# Nanobody designs against a cupin domain-containing protein from Cyanobium

Target, a cupin domain-containing protein: MLVLVAYGAPGLSHPQPAVVPPQEQLNHGQQVTVTKGVLAVKRLGGQPLGPDFPTLRGRELRLRELTIAPGGSIALHRHDQRPGVAYVLEGTMTERRGPGFVPQVIHTGEAAFEGSGVSHWWRNEGTTPARALVVDIVPLETP

Starting nanobody, the first template: DVQLQASGGGSVQAGGSLRLSCVASQNILSLDEVGWYRQVPGSQRERVALIEDGITFYAGSVEGRFTISRDNAKNSIYLQMNNLKPEDSAVYYCRAELNRYYWGQGTQVTVSS

Predicted starting complex, target first:
């Protein structure tokens, strides 16, 4: 069997500076507590799960699309019982996820998965609107 | 299970303000959604305001007048209601999501002309 040499791709072997960007340093111990610049939240659909999946009775698989203005932010929140994924369709979103809240830029075509206990906040640190799909499993509305 | 205790209702003249409080039995950061609903006799509960995934939503009829907030240290969710109108009169309920939706007991708000 031919062994494929994996070192044809460029690698960054040079040490990176230890300097943290000023914005990142300023936000390390601070969390955003105010949401701003959310231009749209569209419910695109949902599927009640109980009829086909009895162990998911009372739950719905839901799809939403969010649009976040440049400089917009989504305040700190936590997901304990709402598994989901956010997939960036356009632009970028910076996620700061606990416990360290180190910024991670999520680019167009990339996703952030949300398991139990995820705490995070987000900011669109780009110069254009960001659009993301959010798929999650949520409780069905009950009277 | 999540237990919620709502309070802060009362009577006020139109144009006045009230602040409702809701204390949760557990850390409110762990609740995926928190919100306020209201109900007049003979009608369905109406969504007033909520925080979901860090994003706030308001009913059109209260936007600009009501503000939902939370205080994680006090396990409390608030509804600041300004410029109250007679049509805001209702029983107000807080609601929270964890594995299902949990409701608090209602607190009456009465706005007189």

No binding data were measured for anything below: the structures and the effects of every swap are computed predictions. Residues are numbered sequentially along each chain.

## 1. E33K + L98H

This design carries E33K in CDR1 and L98H in CDR3, and the pair is predicted to be neutral, so the template stays as it was. In the template, the binder's E33 only grazes the target's R82, while L98 rests against Q81. K33 forms a salt bridge with the target's E141 but also sits near R62 and R82, which carry the same charge. H98 keeps the contact with Q81, and the whole pose shifts. The new attraction and the new repulsion may roughly cancel.

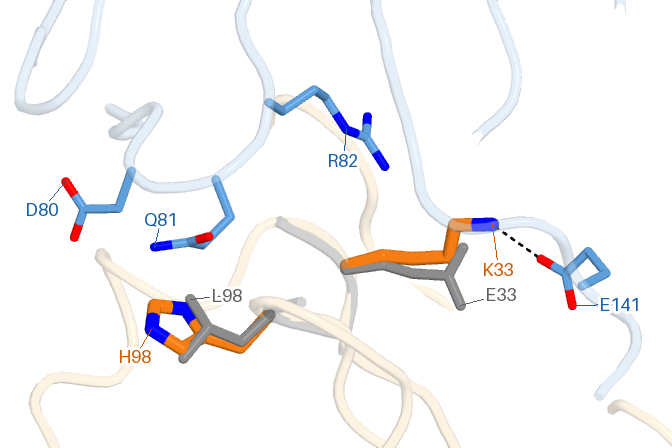
E33K and L98H, with the old side chains gray, the new ones orange and the target's D80, Q81, R82 and E141 blue; the old binder is laid onto the new pose. Each close-up shows one of several predicted models, with close polar atoms joined by dashes; some don't hold up in repeat predictions, and the text doesn't count them.

## 2. D53Q + N99S + R100V

D53Q in CDR2 joins N99S and R100V in CDR3, and the combination is predicted to be strongly deleterious; the template is kept. D53 forms salt bridges with the target's R64 and R82, and it also packs on H77 and hydrogen-bonds to it through its backbone. N99 hydrogen-bonds to R59 through its backbone and rests on Q81, while R100 has only a slight contact with P139. The model does not settle on a pose for the new design, so its contacts can't be read. Glutamine is polar but uncharged, so losing the charge that pairs with two arginines is a likely part of the problem.

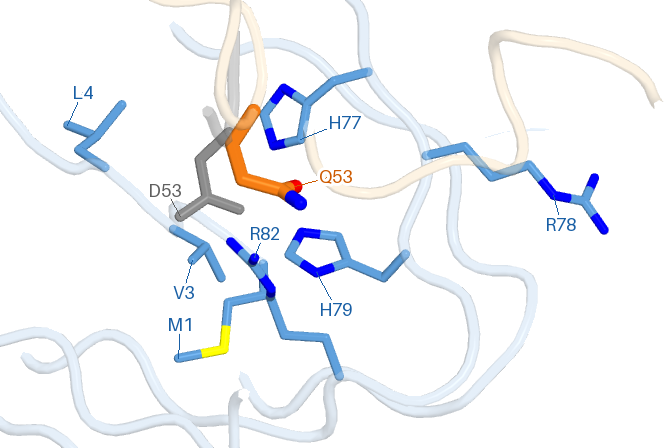
D53Q, with the target's H77, R78, H79 and R82 among the residues drawn.

## 3. L98F + R100K

Both swaps, L98F and R100K, fall in CDR3, and together they are computed to be neutral. The template does not change. F98 packs on the target's Q81 just as L98 does, and K100 stays at the edge of P139, much like R100. Each swap keeps the general character of the side chain, greasy for greasy and positive for positive, which probably explains why so little happens.

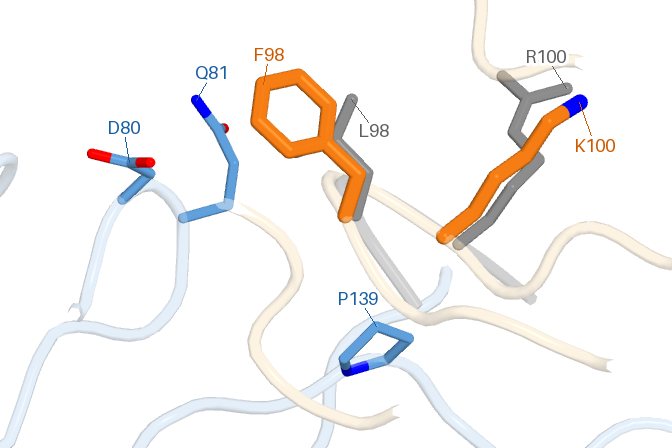
L98F and R100K beside the target's D80, Q81 and P139.

## 4. I55D + N99L

I55D in CDR2 is paired with N99L in CDR3, a design predicted to be strongly deleterious, and the template stands. I55 is buried among the target's V38, V41, L66 and I74, an entirely greasy pocket. N99 contributes its backbone hydrogen bond to R59 and its contact with Q81. No reliable pose comes out for the variant. A charged aspartate is probably a poor match for that pocket, though the share owed to N99L can't be separated.

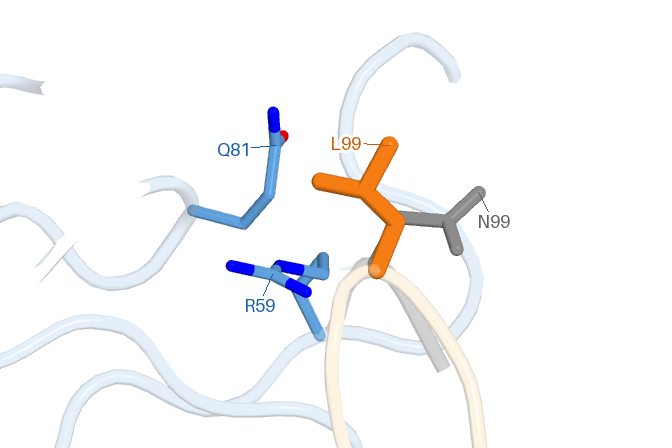
N99L near the target's R59 and Q81, with the variant laid onto the earlier design's pose.

## 5. I28V + F57N + Y101F

Three swaps, I28V in CDR1, F57N in CDR2 and Y101F in CDR3, add up to a design predicted to be neutral, and the template is unchanged. Position 28 has no steady contact with the target before or after. F57 packs on the target's V41, a contact N57 gives up. Y101 packs on P139, L140 and E141; F101 keeps P139 and E141. N99 also loses its touch on Q81. Since F101 is still a large aromatic ring, the tyrosine's hydroxyl may matter little here.

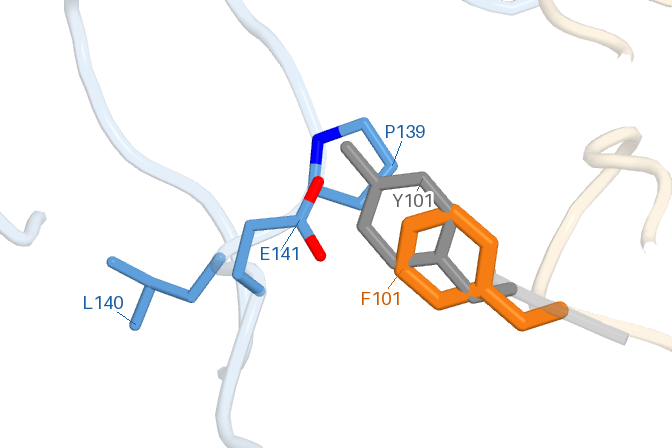
Y101F against the target's P139, L140 and E141.

## 6. D32V + F57W + Y101M

D32V in CDR1, F57W in CDR2 and Y101M in CDR3 make a design computed to be strongly unfavorable, so the template carries on. The side chain of D32 hydrogen-bonds to the backbone of the target's D80 and Q81 and packs on R82. F57 covers V41, and Y101 lies on P139, L140 and E141. The variant's pose is too uncertain to show what replaces these contacts. Valine can't make hydrogen bonds through its side chain, so the loss at position 32 is a plausible contributor, alongside the two other swaps.

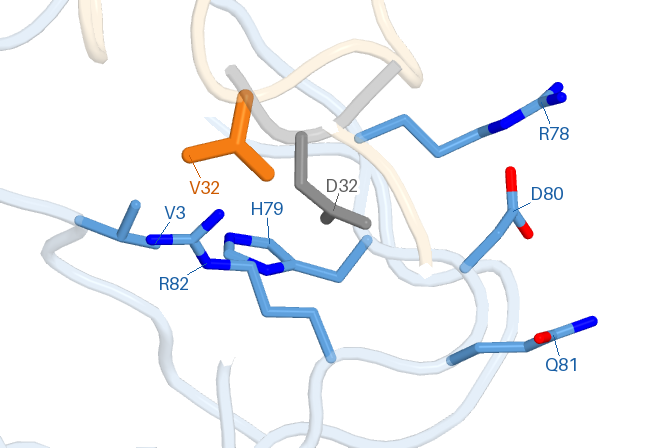
D32V, with the target's R78, H79, D80, Q81 and R82 among the residues drawn.

## 7. D32Y + G54I + I55V

This design has D32Y in CDR1 with G54I and I55V side by side in CDR2. It is predicted to be deleterious, and the template remains. D32 brings its hydrogen bonds to the backbone of D80 and Q81, G54 hydrogen-bonds to the target's T35 through its backbone, and I55 fills the pocket of V38, V41, L66 and I74. The prediction does not place the variant with any certainty. Valine is close to isoleucine in character, so the larger changes at 32 and 54 look like the likelier sources of trouble, but nothing here isolates them.

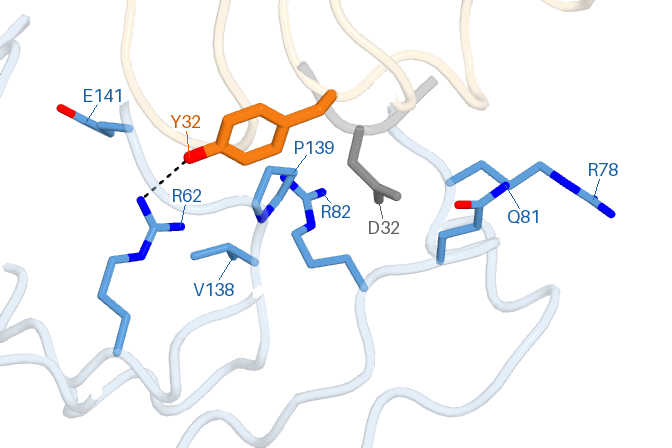
D32Y, with the target's R78, Q81, R82, P139 and E141 among the residues drawn.

## 8. I55T + R95F

I55T in CDR2 and R95F in CDR3 are together predicted to be strongly deleterious, which leaves the template in place. I55 packs on V38, V41, L66 and I74 of the target, while R95 forms a salt bridge with E141. The model can't fix a pose for the new pair. Threonine is more polar than isoleucine and phenylalanine has no charge to offer E141, so both sites probably lose something.

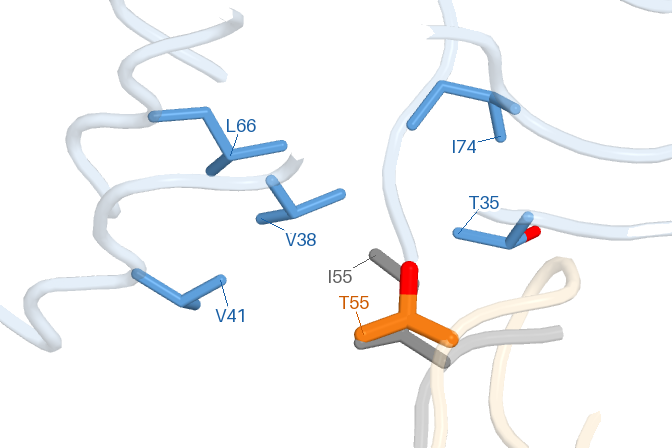
I55T at the target's T35, V38, V41, L66 and I74.

## 9. L29A + E52F + R95K

With L29A in CDR1, E52F in CDR2 and R95K in CDR3, the design is computed to be strongly unfavorable, and the template holds. L29 packs on the target's L76, H77 and R78. E52 forms salt bridges with three arginines, R62, R64 and R82, and R95 forms one with E141. The variant's placement is unclear, so no new contacts can be described. Putting an uncharged ring among three arginines is a likely cost, although alanine's smaller surface at 29 may add to it.

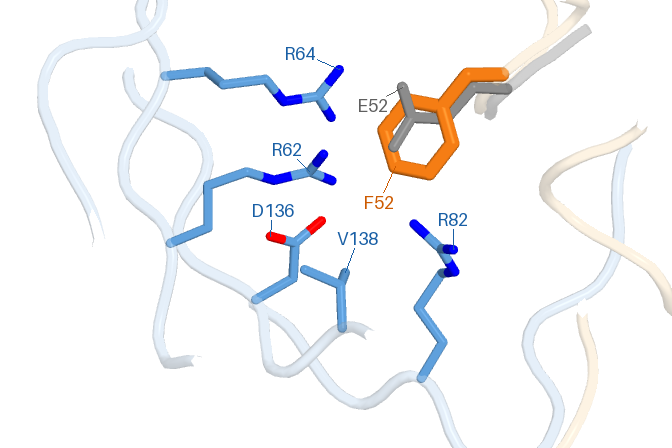
E52F among the target's R62, R64, R82, D136 and V138.

## 10. S30D + G54R

S30D in CDR1 and G54R in CDR2 give a design predicted to be deleterious; the template is retained. S30 lightly touches the target's R78 and D80, and D30 ends up near D80, negative beside negative. R54 gains a good deal: its side chain hydrogen-bonds to the backbone of T33 and L76 and packs on A75 and H77, while the backbone bond to T35 survives. But the pose shifts, L29 loses L76, and D32 loses its hydrogen bonds to D80 and Q81. Repulsion between D30 and D80 may help to unsettle CDR1.

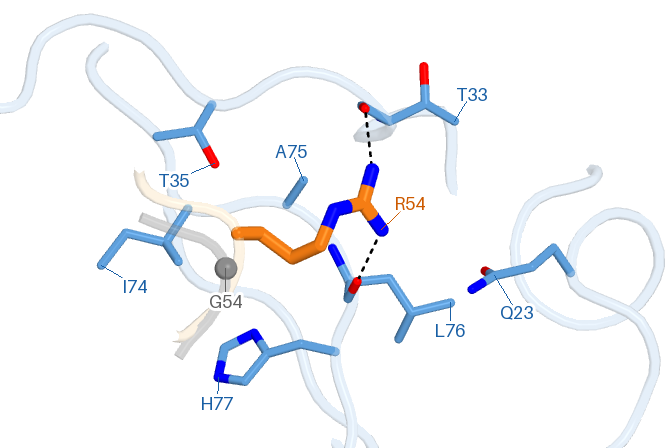
G54R, with the target's T33, T35, A75, L76 and H77 among the residues drawn.

## 11. S30D + D53N + G54L

S30D returns, now with D53N and G54L in CDR2, and the trio is predicted to be strongly deleterious. The template is still the starting nanobody. At stake are D53's salt bridges with R64 and R82, its contacts with H77, and G54's backbone hydrogen bond to T35. The variant has no dependable pose. Asparagine is close to aspartate in size but lacks its charge, so weaker pairing with the arginines is a reasonable suspicion.

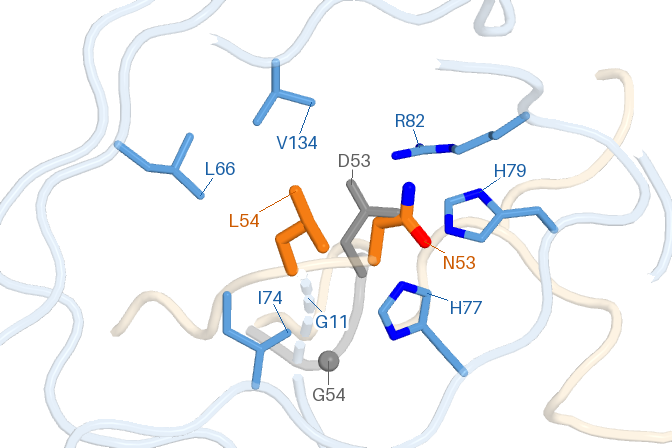
D53N and G54L, with the target's L66, I74, H77, H79 and R82 among the residues drawn.

## 12. S30H + E33S

Two CDR1 swaps, S30H and E33S, are together predicted to be beneficial, and this design becomes the template. S30 makes only light contact with the target's R78 and D80; H30 hydrogen-bonds to R78 and packs on D80. Position 33 stays at the margin of R82 either way. D32 now touches Q81 but also sits close to D80, a like charge, while L29 loses L76 and N99 loses Q81. The larger, polar histidine probably makes fuller use of this spot than serine does.

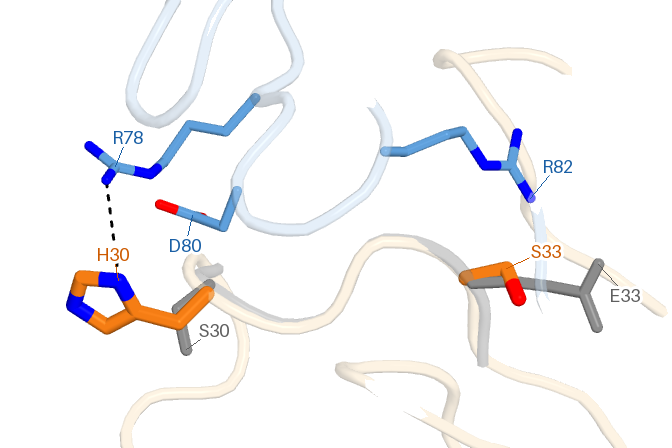
S30H and E33S near the target's R78, D80 and R82, with the old binder laid onto the new pose.

## 13. D32S + F57M + N99P

D32S in CDR1, F57M in CDR2 and N99P in CDR3 are computed to be strongly unfavorable as a set, so the template from design 12 stays. S32 hydrogen-bonds to the backbone of the target's R78 instead of D80 and Q81, and it keeps its packing on R82. M57 finds no steady contact, as F57 did in this template. P99 keeps the backbone bond to R59 and touches Q81. The pose shifts: Y37 gains a hydrogen bond to E141, while L98 loses Q81 and Y101 loses E141. These modest changes don't fully explain so large a drop.

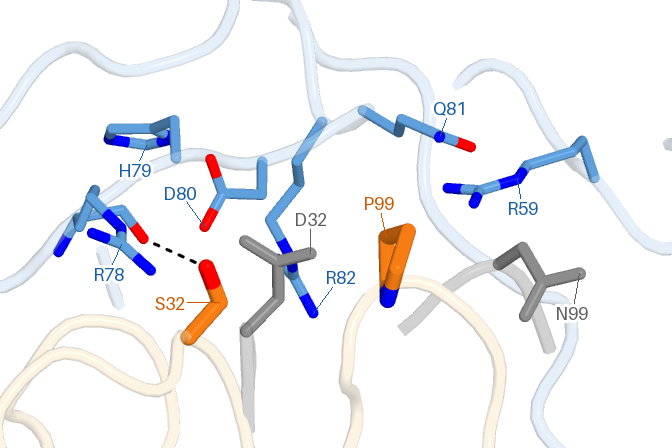
D32S and N99P, with the target's R59, R78, D80, Q81 and R82 among the residues drawn.

## 14. H30R + Y101F

H30R in CDR1 and Y101F in CDR3 are predicted to be neutral together, and the template does not move. R30 packs on the target's R78 but brings a like charge to it, in place of histidine's hydrogen bond. In exchange, D32 no longer crowds D80. F101 packs on P139 and E141 exactly as Y101 does in this template, again suggesting that the ring matters more than the hydroxyl.

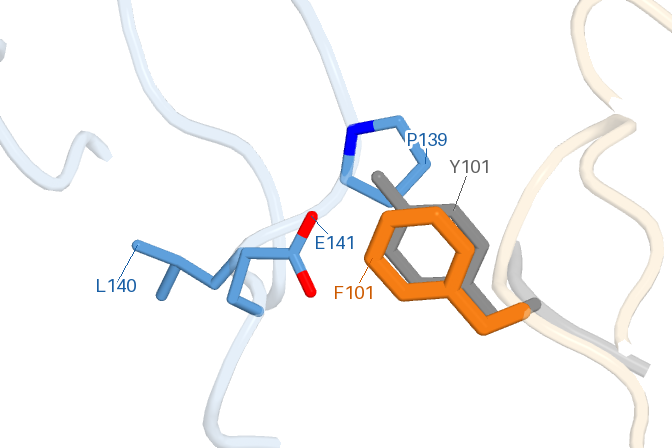
Y101F against the target's P139, L140 and E141.

## 15. D53T + F57K

Both swaps, D53T and F57K, lie in CDR2, and the design is predicted to be deleterious. The template is kept. D53 holds salt bridges with R64 and R82 and packs on H77. T53 packs on V41 and hydrogen-bonds to R64, in a pose that differs from the template's. K57 has no steady contact, like F57 before it. A single hydrogen bond from an uncharged side chain is probably a weak substitute for two salt bridges.

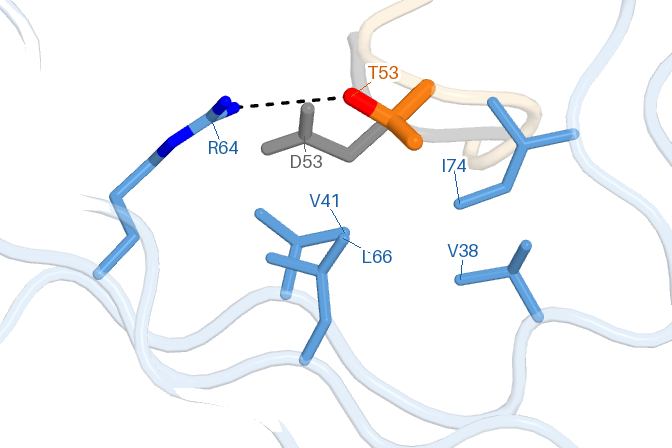
D53T near the target's V38, V41, R64, L66 and I74, with the old binder laid onto the new pose.

## 16. E52D + F57L + R100L

E52D and F57L in CDR2 come with R100L in CDR3, and the result is computed to be unfavorable, leaving the template as it is. D52 keeps the salt bridges with R62, R64 and R82 but no longer packs on R82. L57 gains V41, and L100 stays marginal at P139. In CDR1, D32 loses its hydrogen bond to the backbone of D80 and its packing on Q81. Aspartate's shorter side chain may fill the space among the arginines less well than glutamate's.

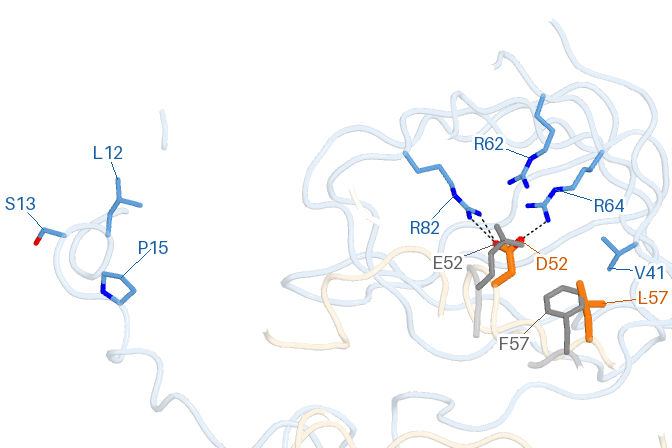
E52D and F57L, with the target's V41, R62, R64 and R82 among the residues drawn.

## 17. T56P + F57L + Y101F

T56P and F57L in CDR2, with Y101F in CDR3, are predicted to be beneficial as a group, and the design becomes the template. P56 packs on the target's T35 and L57 on V41, where neither old residue had a steady contact. F101 stays on P139 but leaves E141. As the pose shifts, L29, H30 and D32 gain packing on L76, R78 and D80 respectively. The costs are D53's salt bridge with R82, L98's contact with Q81 and N99's backbone bond to R59. The added greasy contact in CDR2 may help, but no one swap can claim the gain.

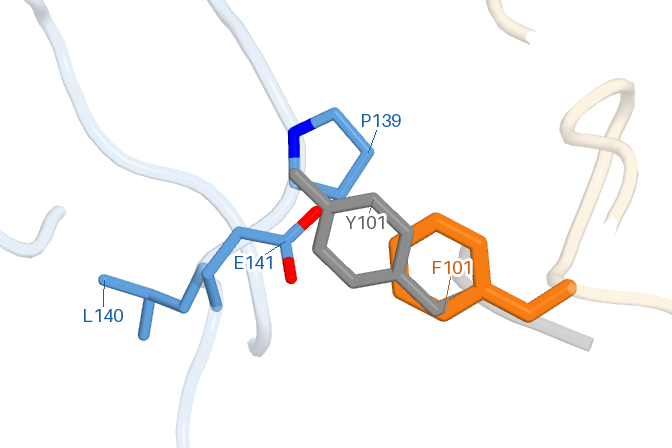
Y101F against the target's P139, L140 and E141.

## 18. V34M + L98Q

V34M in CDR1 and L98Q in CDR3 are together predicted to be beneficial, and this design takes over as the template. Position 34 has no steady contact with the target before or after. L98 packs on D80, whereas Q98 only brushes Q81. Elsewhere, L29 gains R78 and I55 loses L66. Glutamine may simply sit more comfortably than leucine in polar surroundings, but the contacts do not really account for the improvement.

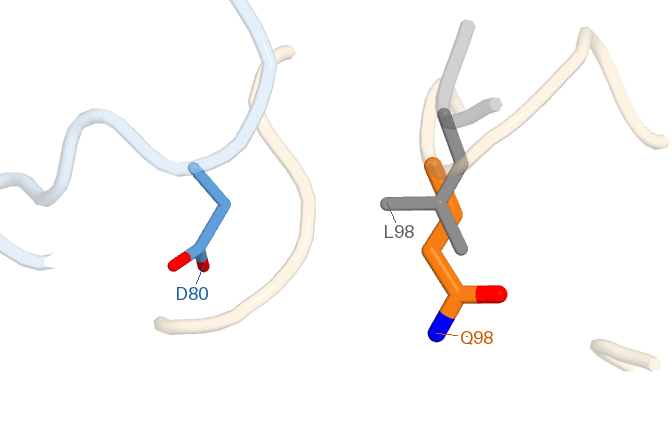
L98Q beside the target's D80.

## The final design

Design 18 is the best overall, and is predicted to be far better than the starting nanobody. It combines S30H, E33S, V34M, T56P, F57L, L98Q and Y101F.

Final nanobody: DVQLQASGGGSVQAGGSLRLSCVASQNILHLDSMGWYRQVPGSQRERVALIEDGIPLYAGSVEGRFTISRDNAKNSIYLQMNNLKPEDSAVYYCRAEQNRFYWGQGTQVTVSS

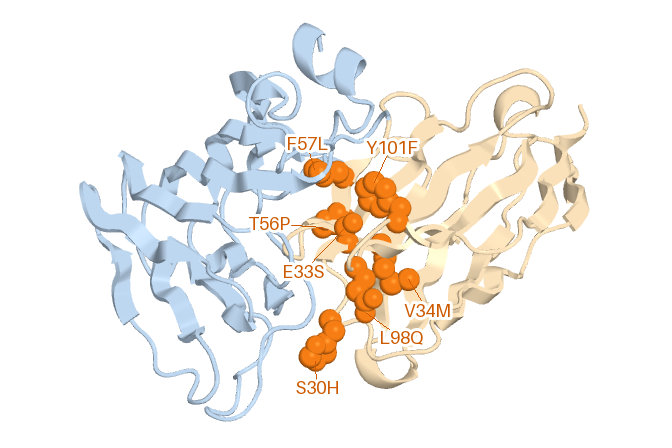
The whole final complex, with the target pale blue, the binder pale orange and the side chains that differ from the start shown as orange spheres.

## What this target wants from a binder

The predictions favor acids in CDR2 facing the target's arginines. E52 pairs with R62, R64 and R82, and D53 with R64. Every design that replaces either one is predicted to be worse, even when E52D keeps the charge, though other swaps were always present. E97 also pairs with R82 but was never varied.

At position 55, the favored side chain is greasy, and isoleucine is the safest choice: it packs on I74 in the final design, and the designs with aspartate, threonine or valine all fare worse. G54 is best left alone, since isoleucine, leucine and arginine all appear in unfavorable designs. Leucine at 57 can cover V41, but its record is mixed, and asparagine there was tolerated.

In CDR1, D32 hydrogen-bonds to the backbone of D80 and Q81, and no design that replaces it does well. Position 30 suits histidine beside R78 and tolerates arginine; aspartate, near D80, appears only in unfavorable designs. L29 offers greasy packing on L76, H77 and R78, and its one replacement, alanine, came in a poor design.

In CDR3, R95 pairs with E141, and both designs that change it are strongly unfavorable, even with lysine. An aromatic ring at 101 rests on P139, with phenylalanine serving as well as tyrosine. Position 98 is forgiving, while N99 is safer kept.

The things to avoid are uncharged residues facing the arginines, polar or charged ones at 55, and extra negative charge beside D80. Because swaps always came in groups, these are leanings to test one at a time.